# Mutating a nanobody against a CCA-adding enzyme C-terminal domain-containing protein

The target was a CCA-adding enzyme C-terminal domain-containing protein from Cyanophyceae.

Target sequence: MQLPDESLTRLRHLDTRNQVIQSRLPQCQSPSQIVQLLQNEDLYTLILVGVQSARNVRKSIWNYITKLSKIQSPINGNDLKKMGYKPGPQFKQILDRLLAATLDGEITTRPTAEAFLAEKFPVN

Starting nanobody, numbered sequentially along the chain: QVQLVESGGGLVQPGRSLRLSCAASGYLADYGRAAWYRQAPGKQRELVASIYNVGYIYYADSVKGRFTISRDNGKNTVYLQMNSLKPEDTAVYYCNVGYDKYWGQGTQVTVSS

Folding the sequences together gives this model.
Amino acid sequence: MQLPDESLTRLRHLDTRNQVIQSRLPQCQSPSQIVQLLQNEDLYTLILVGVQSARNVRKSIWNYITKLSKIQSPINGNDLKKMGYKPGPQFKQILDRLLAATLDGEITTRPTAEAFLAEKFPVN
Amino acid sequence: QVQLVESGGGLVQPGRSLRLSCAASGYLADYGRAAWYRQAPGKQRELVASIYNVGYIYYADSVKGRFTISRDNGKNTVYLQMNSLKPEDTAVYYCNVGYDKYWGQGTQVTVSS
Repeated sequence: MQLPDESLTRLRHLDTRNQVIQSRLPQCQSPSQIVQLLQNEDLYTLILVGVQSARNVRKSIWNYITKLSKIQSPINGNDLKKMGYKPGPQFKQILDRLLAATLDGEITTRPTAEAFLAEKFPVN
Repeated sequence: QVQLVESGGGLVQPGRSLRLSCAASGYLADYGRAAWYRQAPGKQRELVASIYNVGYIYYADSVKGRFTISRDNGKNTVYLQMNSLKPEDTAVYYCNVGYDKYWGQGTQVTVSS
């Protein structure tokens, strides 16, 4: 009995994501790289890849699901507006950079996040 | 300003273990990343292991399964447990916090028959 074409497409997509995650995840050196790799995966994909993976990959996926995915920058979009940053294409870049720096331990508090902004993205 | 002092290096035979310690003069908890690097003669300094406040730990492929990094904020110390040592592990080992900001002076590890 052959699977429907839509089911075959979903299985091929899952297999592709499984191969990418298993090959790239062990090469990540920082939490932000893990988040970048995994952030667009749904929970079912992460669980299915995890159960099929070696222990180190499975531990990294579990750390992502339980901890990294929940990390937020001390400065959000509303904070940026209050600080004088204008909404636009740069706004997302700043938020992404703040999150990456927070994940990687470069930003640990609100004051360190503000210093990061002043240095990397000064307001006119 | 943070000062870092490594200890625990030495000369050991292949297959033996060493435990490196890195004592910090400041509050280690203020730094979201701590790491051990090593530099063998004639080679560039390479990352051995890093530990992040968000709970992630990274190991270089050459040391996975043999080395364990940990940190004890109560003792203000970062550790590197090195098991099953090989001659290729011979290097000066450096403790690092704050990315490029603070480095120890290093401790020599020599693995030789």

All structures and effects on binding described here came from computational prediction, with none measured at the bench.

## 1. Y56W

In the starting nanobody, Y56 of CDR2 lay against target S30, P31 and I34 and hydrogen-bonded to the backbone of C28. Tryptophan here was predicted to improve binding, and the candidate became the incumbent. W56 gave up the C28 bond but kept the other contacts, reached target Q29 and formed a hydrogen bond to S60. The indole probably suited this patch by offering both a broader face and an NH donor.

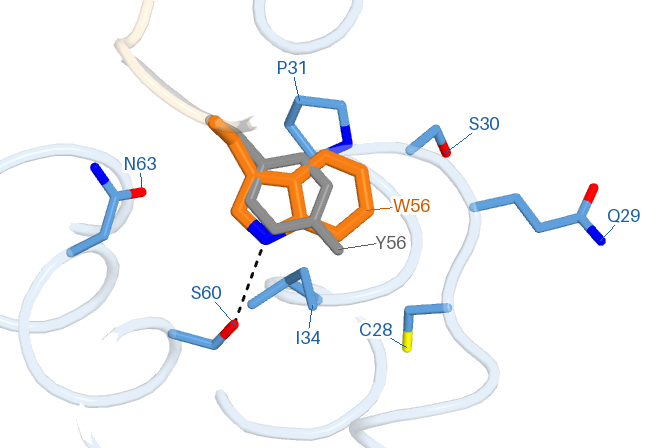
Y56W beside target C28, P31, I34 and S60, with the old side chain gray, the new one orange and target residues blue. Throughout, dashed lines are the polar contacts of just the one model drawn; only those that persist from model to model count as bonds in the text.

## 2. Y52S

Y52, also in CDR2, covered target S30, P31 and D104 and hydrogen-bonded to the Q29 backbone. The serine mutation was predicted to be strongly deleterious. No reliable binding mode emerged, suggesting that a small hydroxyl side chain could not replace a ring spanning two segments of the target.

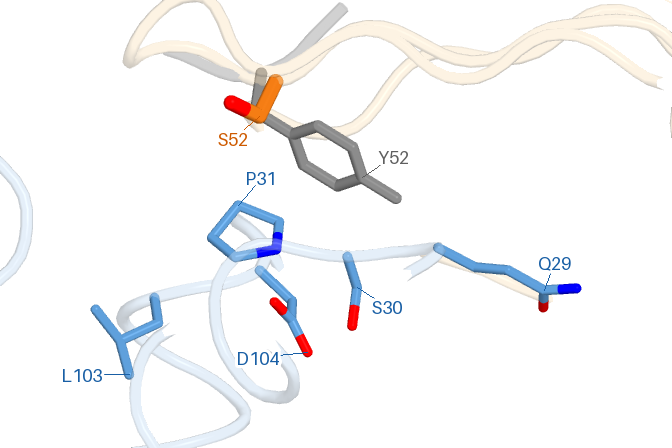
Y52S with target Q29, S30, P31 and D104.

## 3. V54T

The CDR2 residue V54 touched a hydrophobic group of target residues: P31, L68 and I71. Threonine was predicted to be beneficial and was carried forward alongside W56. Of those contacts T54 kept only L68, but its backbone gained a hydrogen bond to target N63, and nanobody W56 settled against target S60. Exchanging a methyl for a hydroxyl preserved the branched shape and may have let the loop sit better at a partly polar site.

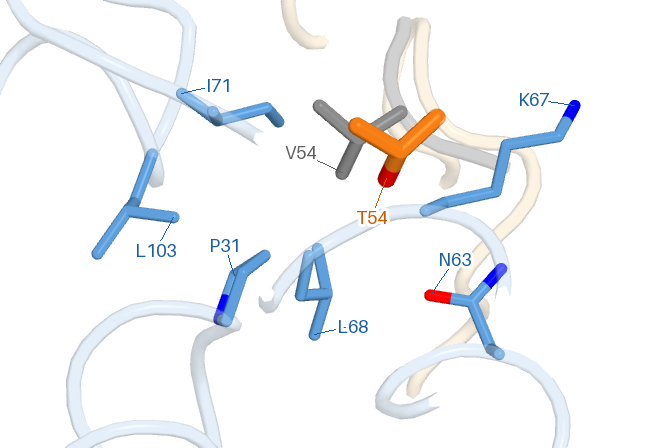
V54T among target P31, N63, L68 and I71.

## 4. W56F

The incumbent's W56 contacted target Q29, S30, P31, I34, S60 and N63, with a hydrogen bond to S60. Phenylalanine was predicted to impair binding, so tryptophan stayed. F56 held the patch from Q29 to I34, and nanobody Y52 regained contact with target S30, but S60 and N63 were lost. The smaller ring apparently could not bridge to their helix.

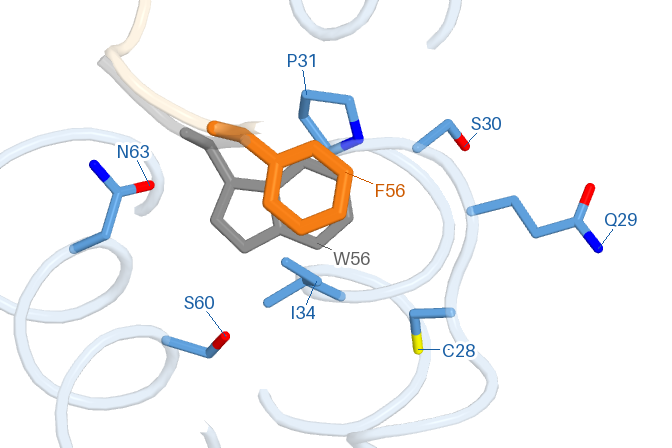
W56F with target P31, I34, S60 and N63.

## 5. Y99S

In CDR3, Y99 rested against target E106 and hydrogen-bonded to the D104 backbone. The change to serine was predicted to be neutral, and the incumbent was retained. S99 only grazed E106, while the backbone of nanobody D30 gained a hydrogen bond to target T108. Either the tyrosine contributed little or the new bond offset its loss.

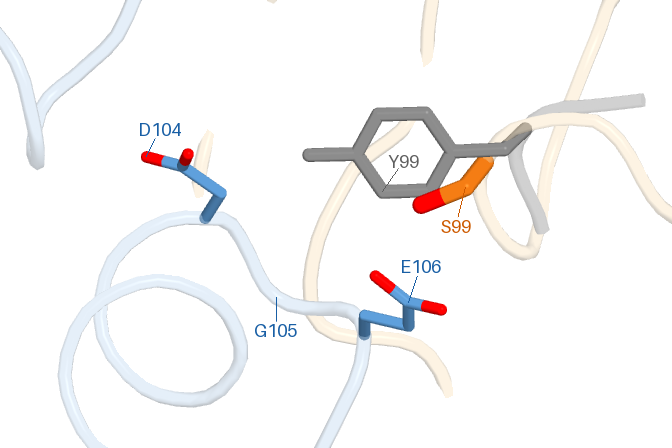
Y99S next to target D104, G105 and E106.

## 6. W56Y

This candidate restored tyrosine in place of W56, which stretched from target Q29 and P31 across to S60 and N63. With T54 now present, the reversion was predicted to impair binding severely. Y56 recovered its bond to the target C28 backbone and nanobody Y52 again touched S30, but position 56 lost Q29, S60 and N63. This reinforced the likely value of the indole's reach, although the contacts did not explain why tyrosine cost more than phenylalanine.

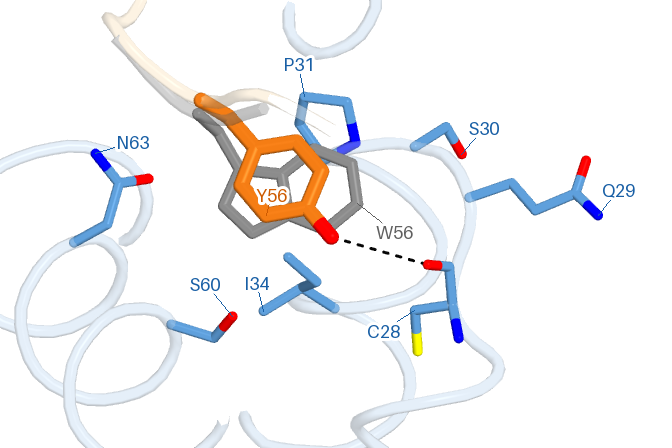
W56Y with target C28, Q29, S60 and N63.

## 7. Y52P

Proline was put in place of Y52, whose partners were target P31, D104 and the Q29 backbone. A large loss of binding was predicted, and the candidate could not be placed on the target with confidence. Proline removed the aromatic ring and may also have distorted the start of CDR2.

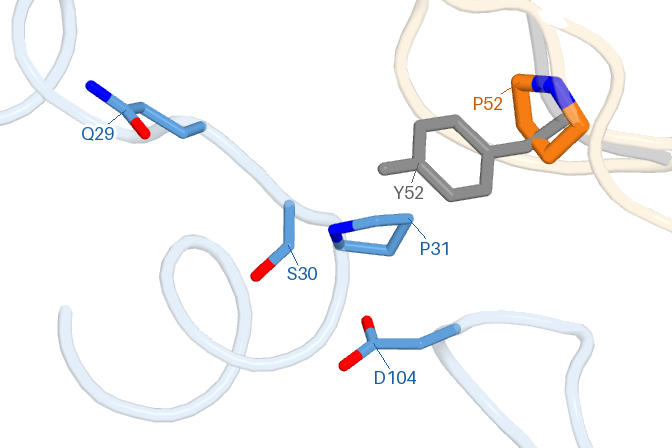
Y52P laid onto the incumbent's pose, near target Q29, P31 and D104.

## 8. Y52L

Leucine was next substituted for Y52, the ring lying between target P31 and D104 and bonded to the Q29 backbone. It was predicted to be highly deleterious. L52 still touched P31 and D104 but could not make the hydrogen bond. Nanobody T54 also lost target N63 and L68, and W56 lost its bond to S60, so the tyrosine seemed to position the rest of the loop.

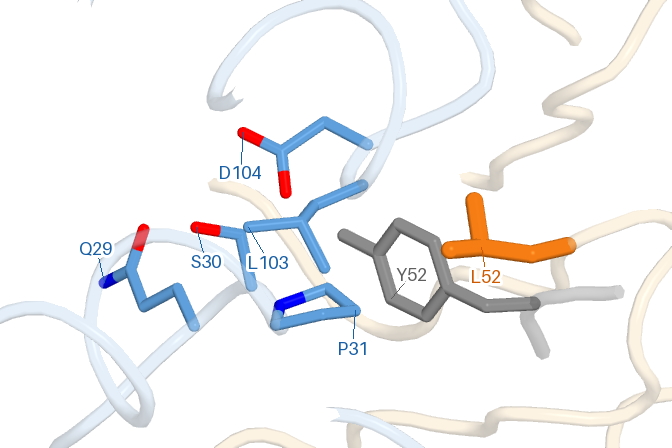
Y52L with target Q29, P31 and D104.

## 9. N53Y

N53 in CDR2 made only a glancing contact with target T108. The tyrosine mutation was predicted to improve binding, and it joined T54 and W56 in a new incumbent. Y53 lay against target I71 and G105 and hydrogen-bonded to the T102 backbone. Its ring probably filled space that asparagine had left unused, while carrying a hydroxyl far enough to meet the target's main chain.

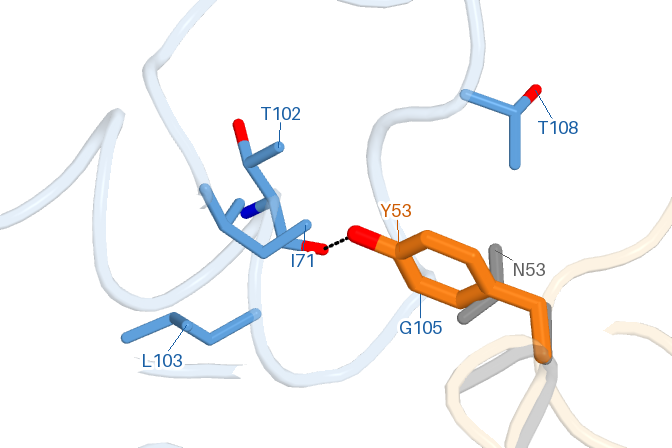
N53Y among target I71, T102, G105 and T108.

## 10. T54N

T54, which touched target L68 and bonded through its backbone to N63, became asparagine. The predicted effect was strongly deleterious. N54 kept both interactions and added target I71 and a hydrogen bond to the L103 backbone, while nanobody W56 lost its packing against target S60. The amide may have shifted the loop at the tryptophan's expense, but the contacts did not account for so large a penalty.

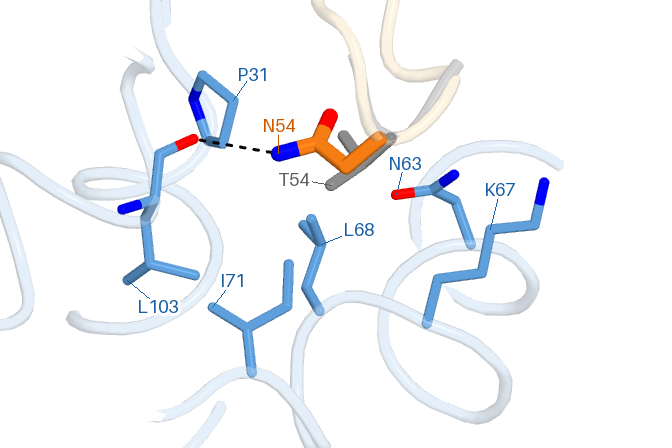
T54N with target N63, L68, I71 and L103.

## 11. G32R

G32 in CDR1 sat at the margin of contact with target G105 and T108. Arginine here was predicted to impair binding substantially. R32 pressed against both residues and hydrogen-bonded to the T108 backbone, but nanobody Y53 lost target G105. A long charged side chain may have crowded the tyrosine, or the loop may have needed glycine's conformational freedom.

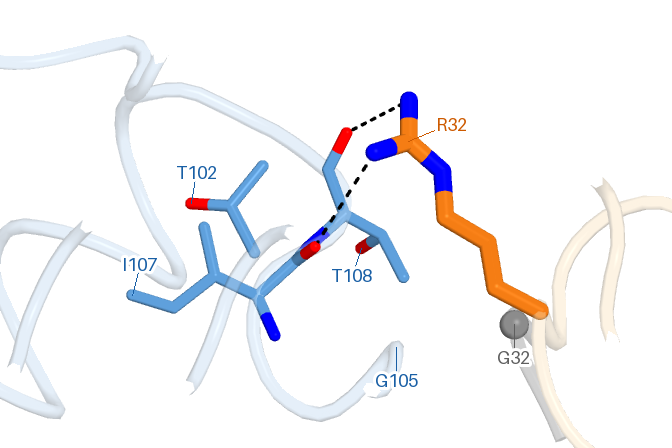
G32R beside target G105 and T108.

## 12. T54L

Leucine replaced T54, the residue next to target N63 and L68. Binding was predicted to be impaired, and threonine remained. L54 preserved the backbone bond to N63 and the L68 contact and reached target I71, which nanobody Y53 no longer touched. The extra hydrophobic bulk appeared to compete with its neighbor for the same surface.

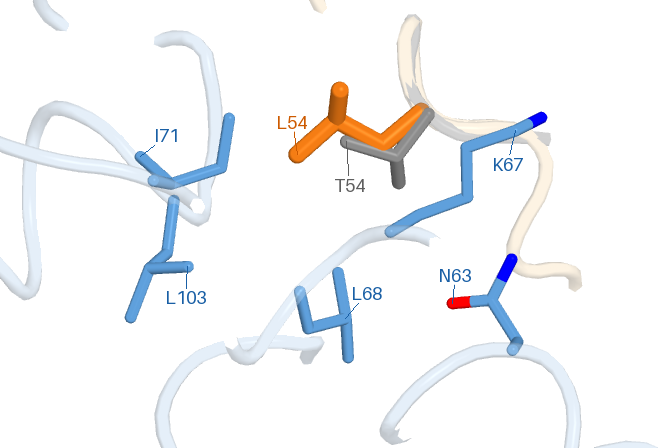
T54L with target N63, L68 and I71.

## 13. T54D

This mutation put aspartate at T54, which contacted target L68 and bonded to N63. It was predicted to be severely deleterious. The nanobody adopted a different pose, where D54 formed a salt bridge with target R10 but also lay against the like-charged D42. The move suggested that the original, largely hydrophobic site accommodated a carboxylate poorly.

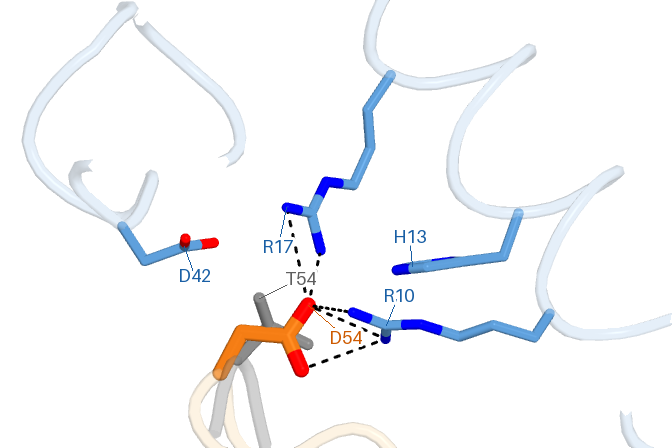
T54D with the old binder laid onto the new pose, near target R10 and D42.

## 14. T54Q

Glutamine was tried in place of T54, again at the contact with target N63 and L68. The candidate was predicted to impair binding and was set aside. Like asparagine, Q54 kept those interactions and added target I71 and a hydrogen bond to the L103 backbone. The contacts did not explain the decline, though burying an amide among hydrophobic residues may have cost more than the bond returned.

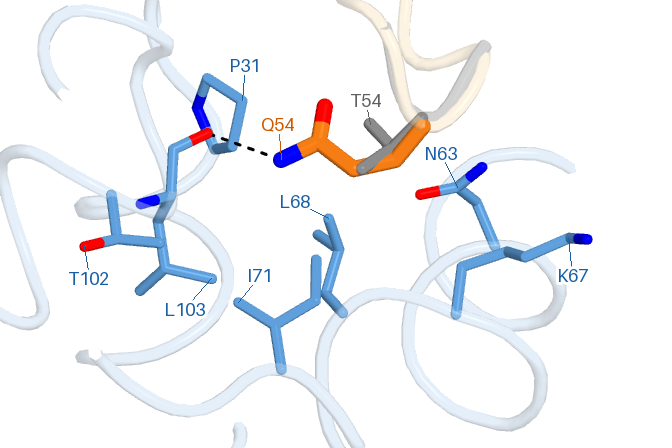
T54Q among target N63, L68, I71 and L103.

## 15. Y53L

The incumbent's Y53 touched target I71 and G105 and bonded to the T102 backbone. Its replacement by leucine was predicted to be deleterious. L53 made no persistent contact with the target. Like the original asparagine, it probably lacked the length and flat ring needed to engage this surface.

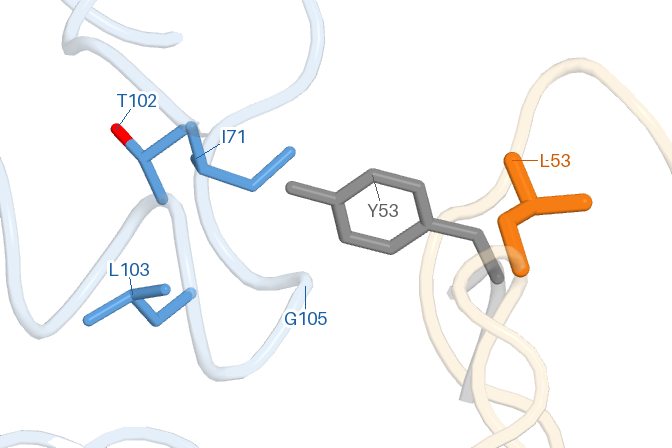
Y53L with target I71, T102 and G105.

## 16. Y99M

Y99 contacted target D104 and E106 and hydrogen-bonded to the D104 backbone. Methionine was predicted to leave binding essentially unchanged, so the incumbent kept tyrosine. M99 touched only E106. Together with the serine candidate, this suggested that neither the ring nor its hydrogen bond mattered much.

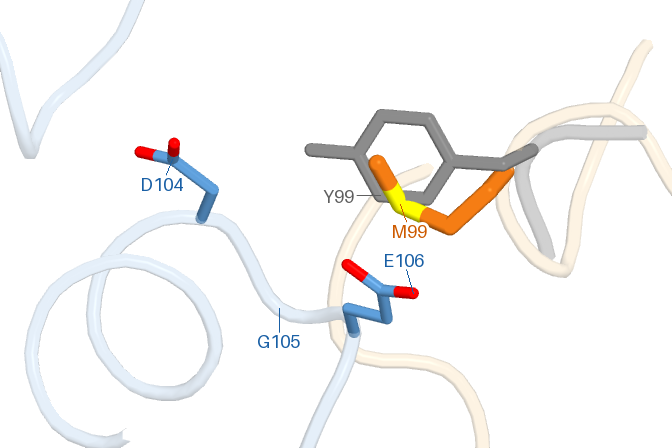
Y99M next to target D104 and E106.

## 17. G32D

Aspartate was introduced at G32, which lightly brushed target G105 and T108. The prediction was for greatly impaired binding. The pose changed, leaving D32 against target N63. Repulsion from the target's D104 and E106 may have contributed, but with arginine also deleterious, limited space or a need for glycine's flexibility was the simpler inference.

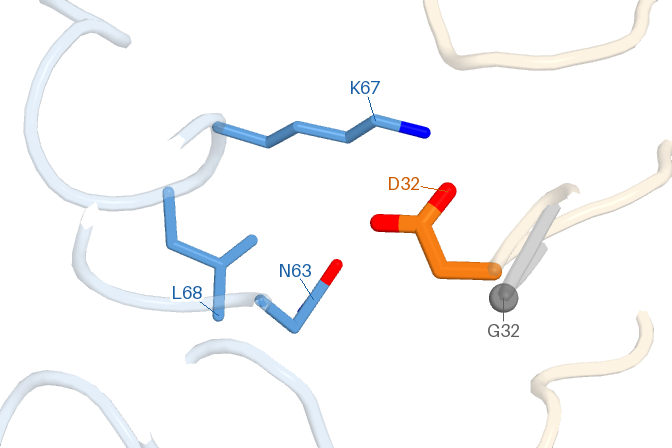
G32D with the old binder laid onto the new pose, near target N63, K67 and L68.

## 18. T54E

Glutamate took the place of T54, with its L68 contact and backbone bond to N63 on the target. This was predicted to be strongly deleterious, and no dependable pose was found. As with aspartate, the likely problem was bringing a negative charge against target L68 and I71.

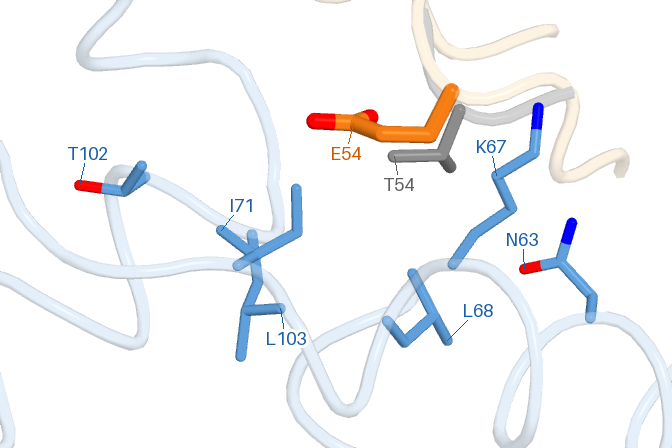
T54E laid onto the incumbent's pose, near target N63, L68 and I71.

## The best design and what the target favored

The best design was N53Y+V54T+Y56W, with a confidently modelled interface and far better predicted binding than the starting nanobody.

Final sequence: QVQLVESGGGLVQPGRSLRLSCAASGYLADYGRAAWYRQAPGKQRELVASIYYTGWIYYADSVKGRFTISRDNGKNTVYLQMNSLKPEDTAVYYCNVGYDKYWGQGTQVTVSS

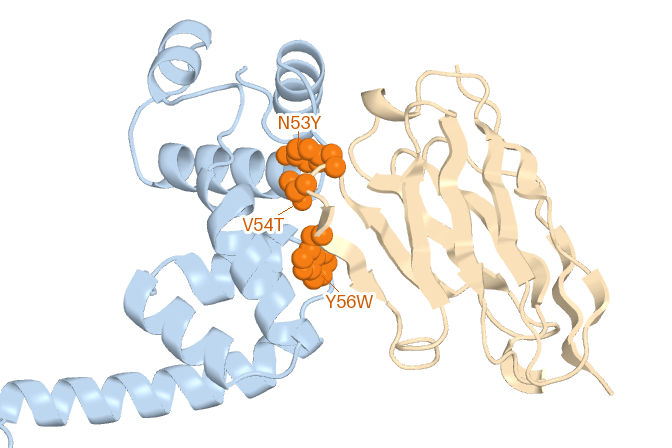
The final complex, with the target pale blue, the nanobody pale orange and the side chains that differ from the start as orange spheres.

The predictions favored an interface carried by CDR2. Position 52 needed tyrosine against target P31 and D104, with serine, proline and leucine all very costly, although its hydrogen bond to Q29 was absent from the final model. Position 53 favored another tyrosine, long enough to cover target I71 and G105 and bond to the T102 backbone. Position 56 preferred tryptophan, which bridged the target's Q29 to I34 patch to S60 and N63 where smaller rings fell short. Between them, position 54 did best with a small, branched, uncharged threonine beside target N63 and L68.

Nanobody Y58 touched target Q29 but was never mutated, and position 99 in CDR3 tolerated both substitutions tried. The predictions argued against smaller side chains at nanobody positions 52, 53 and 56, against leucine, amides and acids at 54, and against replacing G32 with a charged residue. Extra contacts were no guarantee of better predicted binding, particularly when they came at the expense of a neighboring aromatic residue.